# Side-chain replacements in a nanobody against a peptidase A1 domain-containing protein

The target is a peptidase A1 domain-containing protein from *Cloeon dipterum*.

Target sequence: MSHKFWPFWHSHKEMDRSRSTQDLVRCSPNNHNAPYVGGMFNKSSCYVHPGYVHRNIGTTSFGTGYFVQENNQPVYEHREYYFLVGGDVSFRPFMQVAENLRFKVGCTKQNRPIYIGTMAINGQELSGPVVDGTCFVNYNGAVYFDKYNYKILALNEG

Starting nanobody, numbered sequentially rather than by an antibody scheme: QVQLQESGGGLVQPGGSLRLSCAASGRGANVPNMGWFRQAPGKGREFVASINSEVDNTDYTDSVKGRFTISRDNAKNTMYLQMNNLKPEDTATYYCARRLPRILSRDESYFAHWGQGTQVTVSS

In silico complex, binder last:
């Protein structure tokens, strides 16, 4: 079984050496400087924790990834992270998106779905997990949240 | 401006319990994002626990996990810190503070409107 319209996770190691960045999902498609949607695998939770990664200026390499893990804890990862690739998806205001169109990355221990969202911080769209209708983003080690004005990654319609 | 007042400190033997209160008053006293810090003599102020009632988040420094419980009574605009199994190293002045809106950080720089502090002494 496959989700031919959904994006897939690809390791940082694979993307650094051999892959075009054109298929990578960005936090904002209209901003060529926008960071890329990233993911960190946490063995204890068994799902990919969403976040973002900046490309290093003037290079084809990528820097530190910024993620939010269980209990809204900030974490960063220098090497062991993933990029979100492909799919017929976009970030849209969450109020405009039916739940079945939202890209699901996993579930909490209480079996509540986890999605990917973006929120604007200091003029940047940054990505992180959406849990129970709230988007969380790790900005410089502080976790920001928004319940009302975030976008959610969803399958394009029509 | 919101004003915060701690109470409930005192002298207690090791293994004992205390409940600290942080009452919020003044304009804007409904403060859903708050925390506790403590400062022992000669040391810097350190994070103890925080609570955000908007997203039902609680957080604790490692040395108090399982012993301390933070809670909030929204009707009274009062935050509590239930401290069980107290140890001599918990001896400190405890401060409550408001955390900036929509932020979940342990860093002291994100907190303001500090209370005056309440002394907790754990001595055999």
């Amino acid at each position: 079984m496959s989700h031919k319209f959904w994006p897939f996770w690809h390791s940082h190691k694979e993307m650094d050496r051999s892959r075009s960045t054109q298929d990578l999902v960005r936090c904002s498609p209209n901003n060529h400087n926008a960071p890329y949607v990233g993911g960190m695998f946490n063995k204890s939770s068994c799902y990919v924790h969403p976040g973002y990664v900046h490309r290093n200026i003037g290079t084809t390499s990528f820097g530190t990834g910024y993620f939010v893990q269980e209990n809204n804890q900030p974490v960063y990862e220098h090497r062991e992270y993933y990029f979100l690739v492909g799919g017929d998806v976009s970030f849209r205001p969450f109020m405009q998106v039916a739940e079945n169109l939202r890209f699901k990355v996993g579930c909490t221990k209480q079996n509540r779905p986890i999605y990917i969202g973006t929120m604007a911080i200091n003029g940047q769209e940054l990505s992180g997990p959406v849990v129970d209708g709230t988007c969380f983003v790790n900005y410089n080690g502080a976790v920001y949240f928004d319940k009302y004005n975030y976008k959610i990654l969803a399958l394009n319609e029509g | 401006q919101v004003q915060l007042q701690e109470s409930g400190g005192g002298l207690v033997q090791p293994g004992g319990s205390l409940r600290l209160s942080c009452a919020a008053s003044g304009r804007g006293a409904n403060v859903p994002n708050m925390g506790w810090f403590r400062q022992a003599p000669g040391k810097g102020r350190e994070f103890v626990a925080s609570i955000n009632s908007e997203v039902d988040n609680t957080d604790y420094t490692d040395s108090v996990k399982g012993r301390f419980t933070i809670s909030r009574d929204n009707a009274k605009n009062t935050m509590y810190l239930q401290m069980n199994n107290l140890k001599p190293e918990d001896t400190a002045t405890y401060y409550c503070a408001r955390r900036l809106p929509r932020i979940l950080s342990r860093d002291e720089s994100y907190f303001a409107h500090w209370g005056q502090g309440t002394q907790v002494t754990v001595s055999s």

All structures and effects described here are computed predictions, unverified by measurement.

## Trial 1: N30→S, V55→I and R102→G

Compared with the starting nanobody, these replacements together are predicted to enhance affinity. In CDR2, I55 keeps valine's packing against target F136 and F145 and also reaches K147. In CDR3, G102 retains the backbone hydrogen bond to target F145 but gives up arginine's packing on that ring and its salt bridge to D146. Position 30, in CDR1, makes no steady contact in either form.

Binder E54 also stops packing on target F145, and binder N57 loses its hydrogen bond to the backbone of target N71. This trial cannot apportion the net gain, and all three replacements enter the parent sequence.

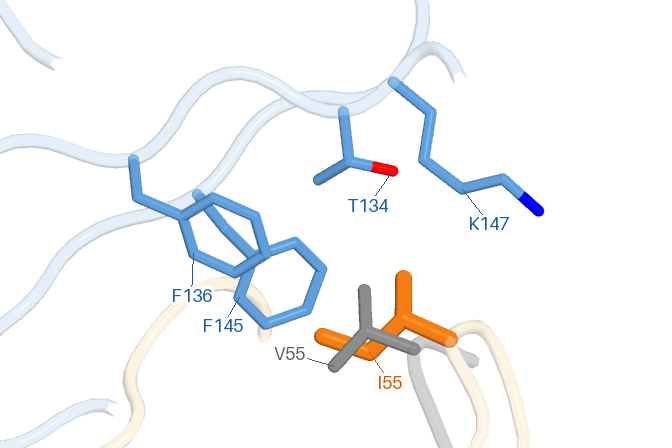
V55→I beside target T134, F136, F145 and K147, with the old side chain gray, the new one orange and target residues blue. Throughout, dashed lines are the polar contacts of just the one model drawn; the text counts only contacts that most of the models share.

## Trial 2: D59→N

Relative to the parent sequence, D59→N greatly weakens the predicted association. The CDR2 aspartate hydrogen-bonds to target Q73, whereas asparagine only grazes it. The two are similar in size, so the charge or hydrogen-bonding pattern of the carboxylate may matter. D59 stays.

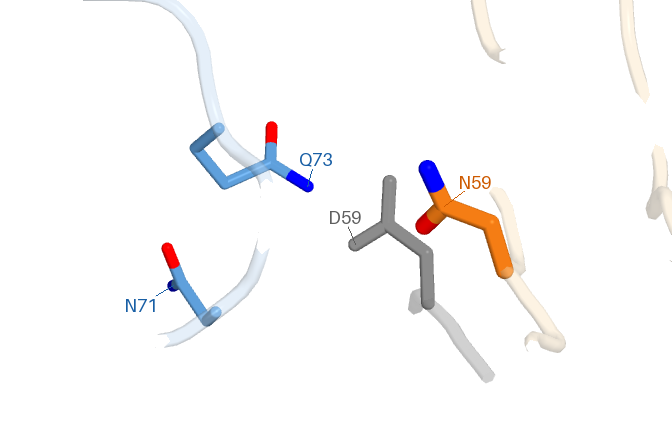
D59→N with target N71 and Q73.

## Trial 3: L104→F

Swap in L104→F and the nanobody is expected to be a much weaker binder. This CDR3 leucine nestles against target N72, F136, V143 and F145 while its backbone hydrogen-bonds to that of V143. With phenylalanine, no reliable binding arrangement emerges. A rigid ring is probably too bulky for the space, and leucine is retained.

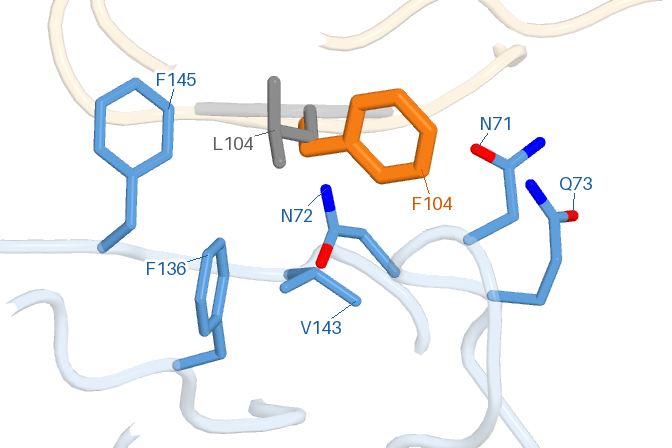
L104→F among target N72, F136, V143 and F145.

## Trial 4: I55→V, G102→W and Y110→N

With these replacements, the modelled interaction is strongly disfavoured. In the parent sequence, I55 rests on target F136, F145 and K147, G102 bonds to the F145 backbone, and Y110 of CDR3 lies against target A142. The variant cannot be placed with confidence. Added bulk at 102 or lost packing at 55 and 110 could be responsible, and none of the three is kept.

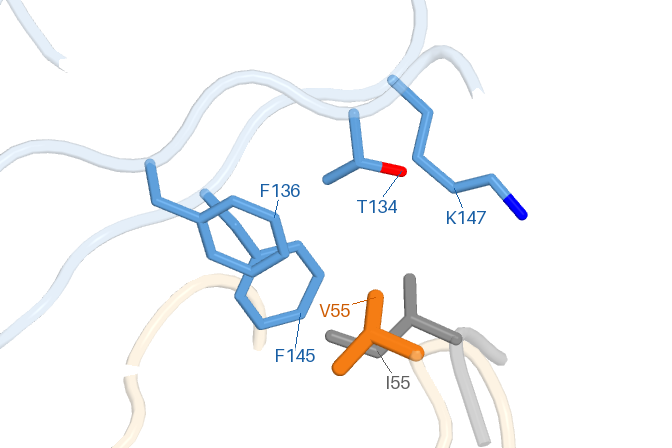
I55→V near target F136, F145 and K147.

## Trial 5: I103→V

I103→V, compared with the parent sequence, is predicted to raise affinity. Both CDR3 residues pack against target Y144, so the contacts do not explain the gain. Valine keeps the β-branching that suits an extended backbone, and isoleucine's extra carbon is apparently unnecessary. V103 is carried forward.

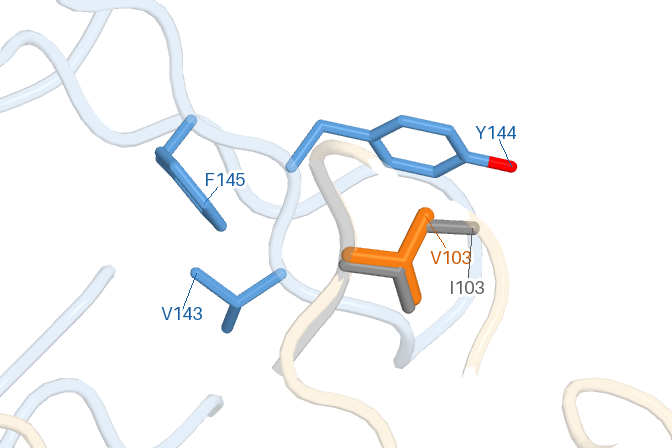
I103→V beside target V143, Y144 and F145.

## Trial 6: I55→L

Relative to the updated parent sequence, I55→L weakens the computed association. Leucine still meets target F145 but trades F136 and K147 for T134, and binder N52 loses its own packing on F145. Since the residues are isomers, the branch position probably governs the fit. I55 remains.

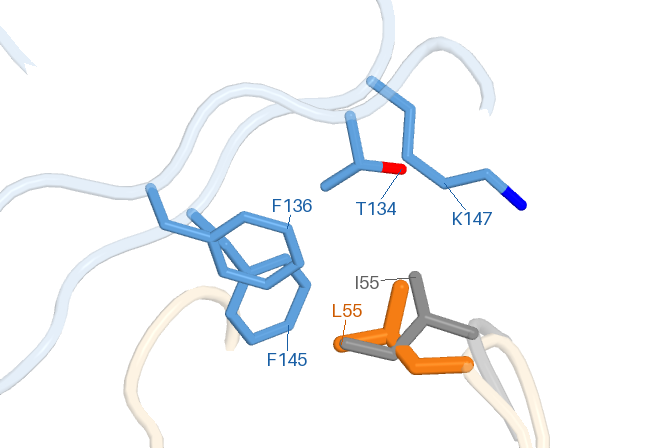
I55→L with target T134, F136, F145 and K147.

## Trial 7: E54→L

Introducing E54→L leaves a far weaker binder in the prediction. The CDR2 glutamate takes part in a backbone hydrogen bond with target K147, while the leucine variant has no dependable docking geometry. That bond alone does not explain the loss, though an acidic side chain may suit the lysine's neighbourhood better than a hydrophobic one. E54 is kept.

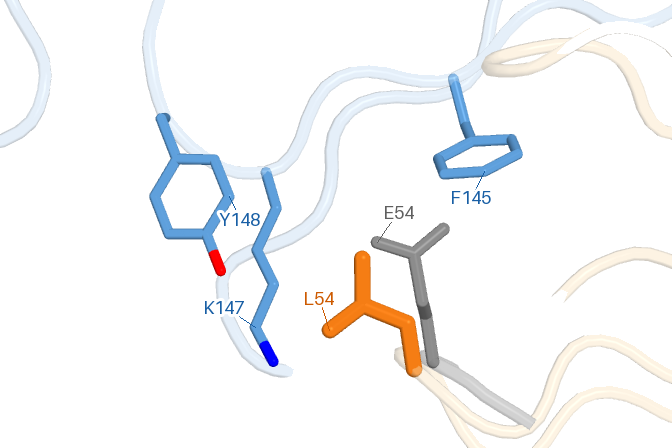
E54→L near target F145, K147 and Y148.

## Trial 8: I55→N, L104→Q and Y110→S

In this variant, interaction with the target is predicted to be disfavoured. The nanobody docks differently, and N55 has no steady partner. Q104 leaves the site around target V143 to pack on F8 and bond to the backbone of W9. S110 abandons target A142 for packing and a hydrogen bond with Y82.

Making all three positions small or polar plausibly removes the hydrophobic support for the original arrangement. The parent sequence stands.

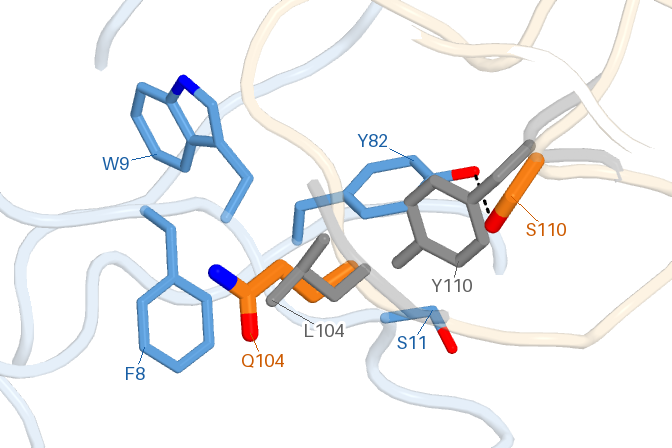
L104→Q and Y110→S with target F8, W9, S11 and Y82, the old binder superimposed on the new pose.

## Trial 9: G102→R

Against the parent sequence, G102→R is predicted to reduce affinity. Arginine keeps the backbone bond to target F145, regains packing on its ring and restores the salt bridge to D146, so the contacts do not account for the decline. Glycine may allow a more comfortable loop conformation, and an exposed salt bridge often barely repays its desolvation cost. This isolated reversal supports keeping G102.

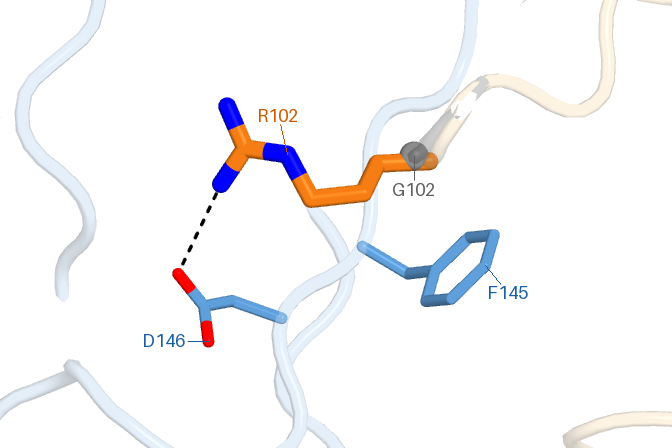
G102→R beside target F145 and D146.

## Trial 10: I55→F

Relative to the parent sequence, I55→F sharply weakens the modelled association. The ring touches target F136 and F145 but not K147, and the nanobody shifts. Binder N52 loses its packing on F145, and binder E54 its backbone bond with K147. The larger side chain seems to displace its neighbours, so isoleucine stays.

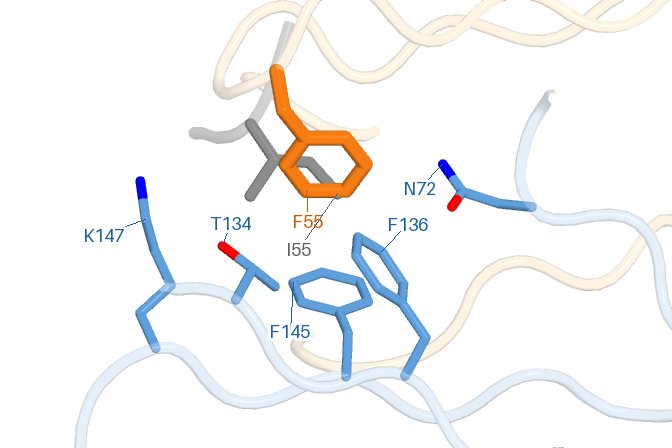
I55→F among target T134, F136, F145 and K147.

## Trial 11: D59→E, L104→M and R106→K

Swap these in and the nanobody is expected to bind far more weakly. E59 hydrogen-bonds to target Q73, which D59 only brushes in the current parent sequence. M104 keeps the backbone bond to target V143 and packs on V143 and F145, but loses N72 and F136. In CDR3, K106 lacks arginine's faint contact with target Q73.

Poorer packing at 104 is a plausible cause, although it is not isolated here. None of the replacements is adopted.

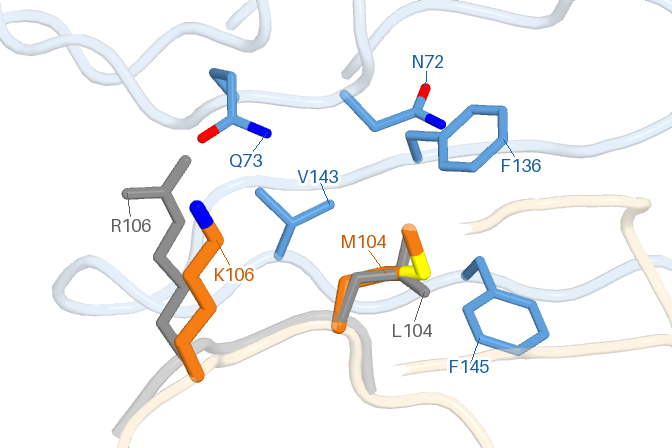
L104→M and R106→K with target N72, Q73, F136, V143 and F145.

## Trial 12: F111→Y

With F111→Y, the computed interaction is favoured. Neither CDR3 residue touches the target steadily, leaving the gain unexplained by contacts. The added hydroxyl might help solvate or organize the loop. Y111 joins the parent sequence.

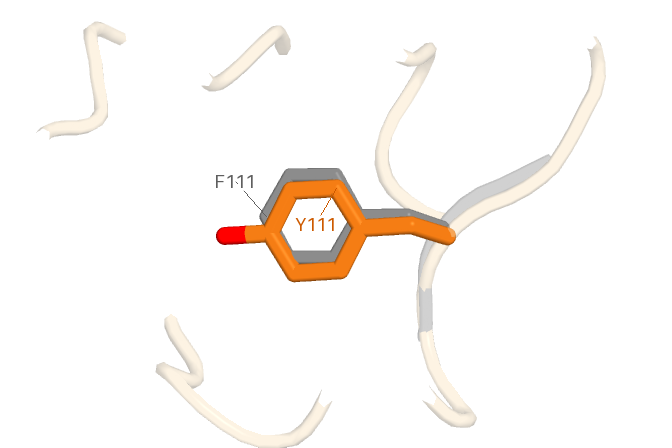
F111→Y, with no target residue close enough to be drawn.

## Trial 13: I55→V, R106→D and A112→S

Compared with the new parent sequence, this combination is predicted to lower affinity. V55 holds target F136 and F145 but no longer reaches K147, while binder E54 gains packing on F145. D106 loses the light contact with target Q73, and CDR3 position 112 has no steady partner either way. The shorter side chain at 55 and the charge reversal at 106 are both possible causes, and the set is discarded.

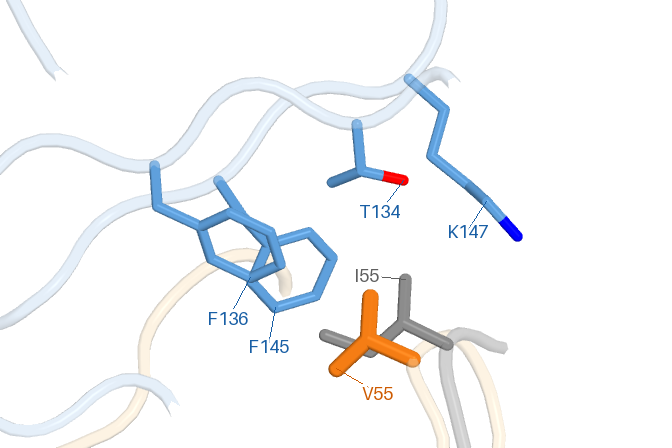
I55→V beside target T134, F136, F145 and K147.

## Trial 14: I55→L

Relative to the parent sequence, which now carries Y111, I55→L again weakens the predicted association. Leucine reaches target F136 and F145 this time but still misses K147. Binder N52 again loses its packing on F145, and binder T58 loses its backbone hydrogen bond to target N71. The recurrence suggests that isoleucine's shape helps seat the surrounding loop, and it is retained.

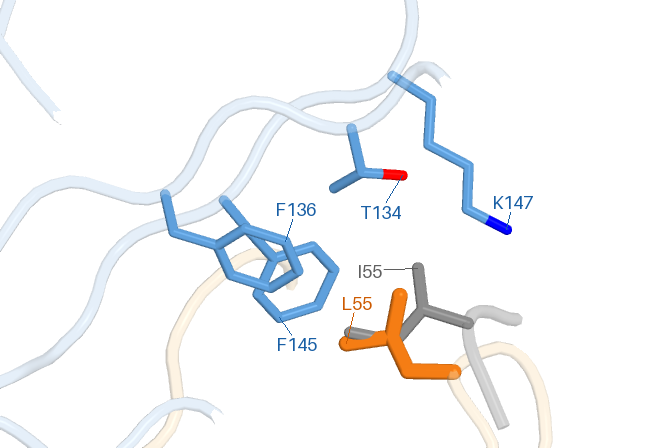
I55→L near target T134, F136, F145 and K147.

## Trial 15: V31→I

Substitute V31→I and the nanobody is expected to bind about as well as the parent sequence. This CDR1 position has no steady target contact with either residue, which probably makes the extra carbon inconsequential. V31 stays.

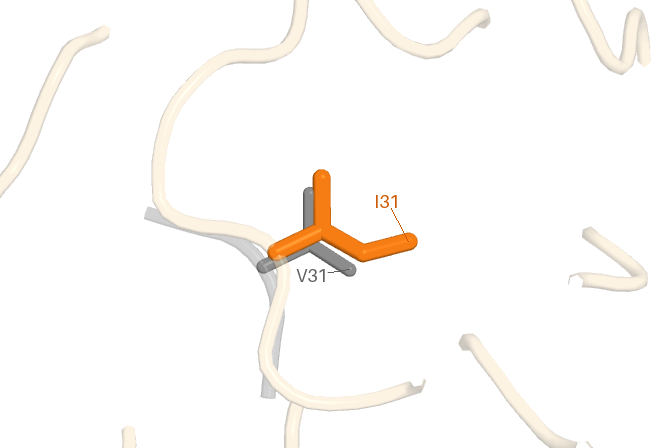
V31→I, with no target residue near enough to be shown.

## The final design

The best design carries N30→S, V55→I, R102→G, I103→V and F111→Y. It is predicted to bind far better than the starting nanobody, with a confidently modelled interface.

Final sequence: QVQLQESGGGLVQPGGSLRLSCAASGRGASVPNMGWFRQAPGKGREFVASINSEIDNTDYTDSVKGRFTISRDNAKNTMYLQMNNLKPEDTATYYCARRLPGVLSRDESYYAHWGQGTQVTVSS

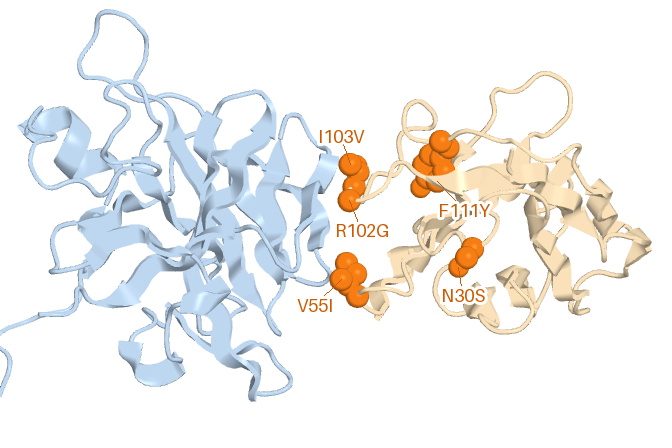
The final complex, with the target pale blue, the binder pale orange and side chains that differ from the start as orange spheres.

## What this target wants from a binder

The predictions favour closely fitted aliphatic side chains on the strand surface around target F136, V143 and F145, with isoleucine at binder position 55 and leucine at 104. Binder G102 and L104 pair with the target backbone at F145 and V143, and valine suits the intervening position against target Y144.

Around this core, binder N52 packs on target F145, and binder S105 and Y110 on target A142. On the polar side, binder T58 and D59 hydrogen-bond to target N71 and Q73 respectively. Glutamate is preferred to leucine at binder position 54, and tyrosine to phenylalanine at 111, although neither has a steady contact in the final model.

The predictions argue against phenylalanine at binder positions 55 or 104, leucine at 55, asparagine at 59, and making the hydrophobic contact residues polar together. They also prefer glycine to arginine at 102, even at the cost of a salt bridge.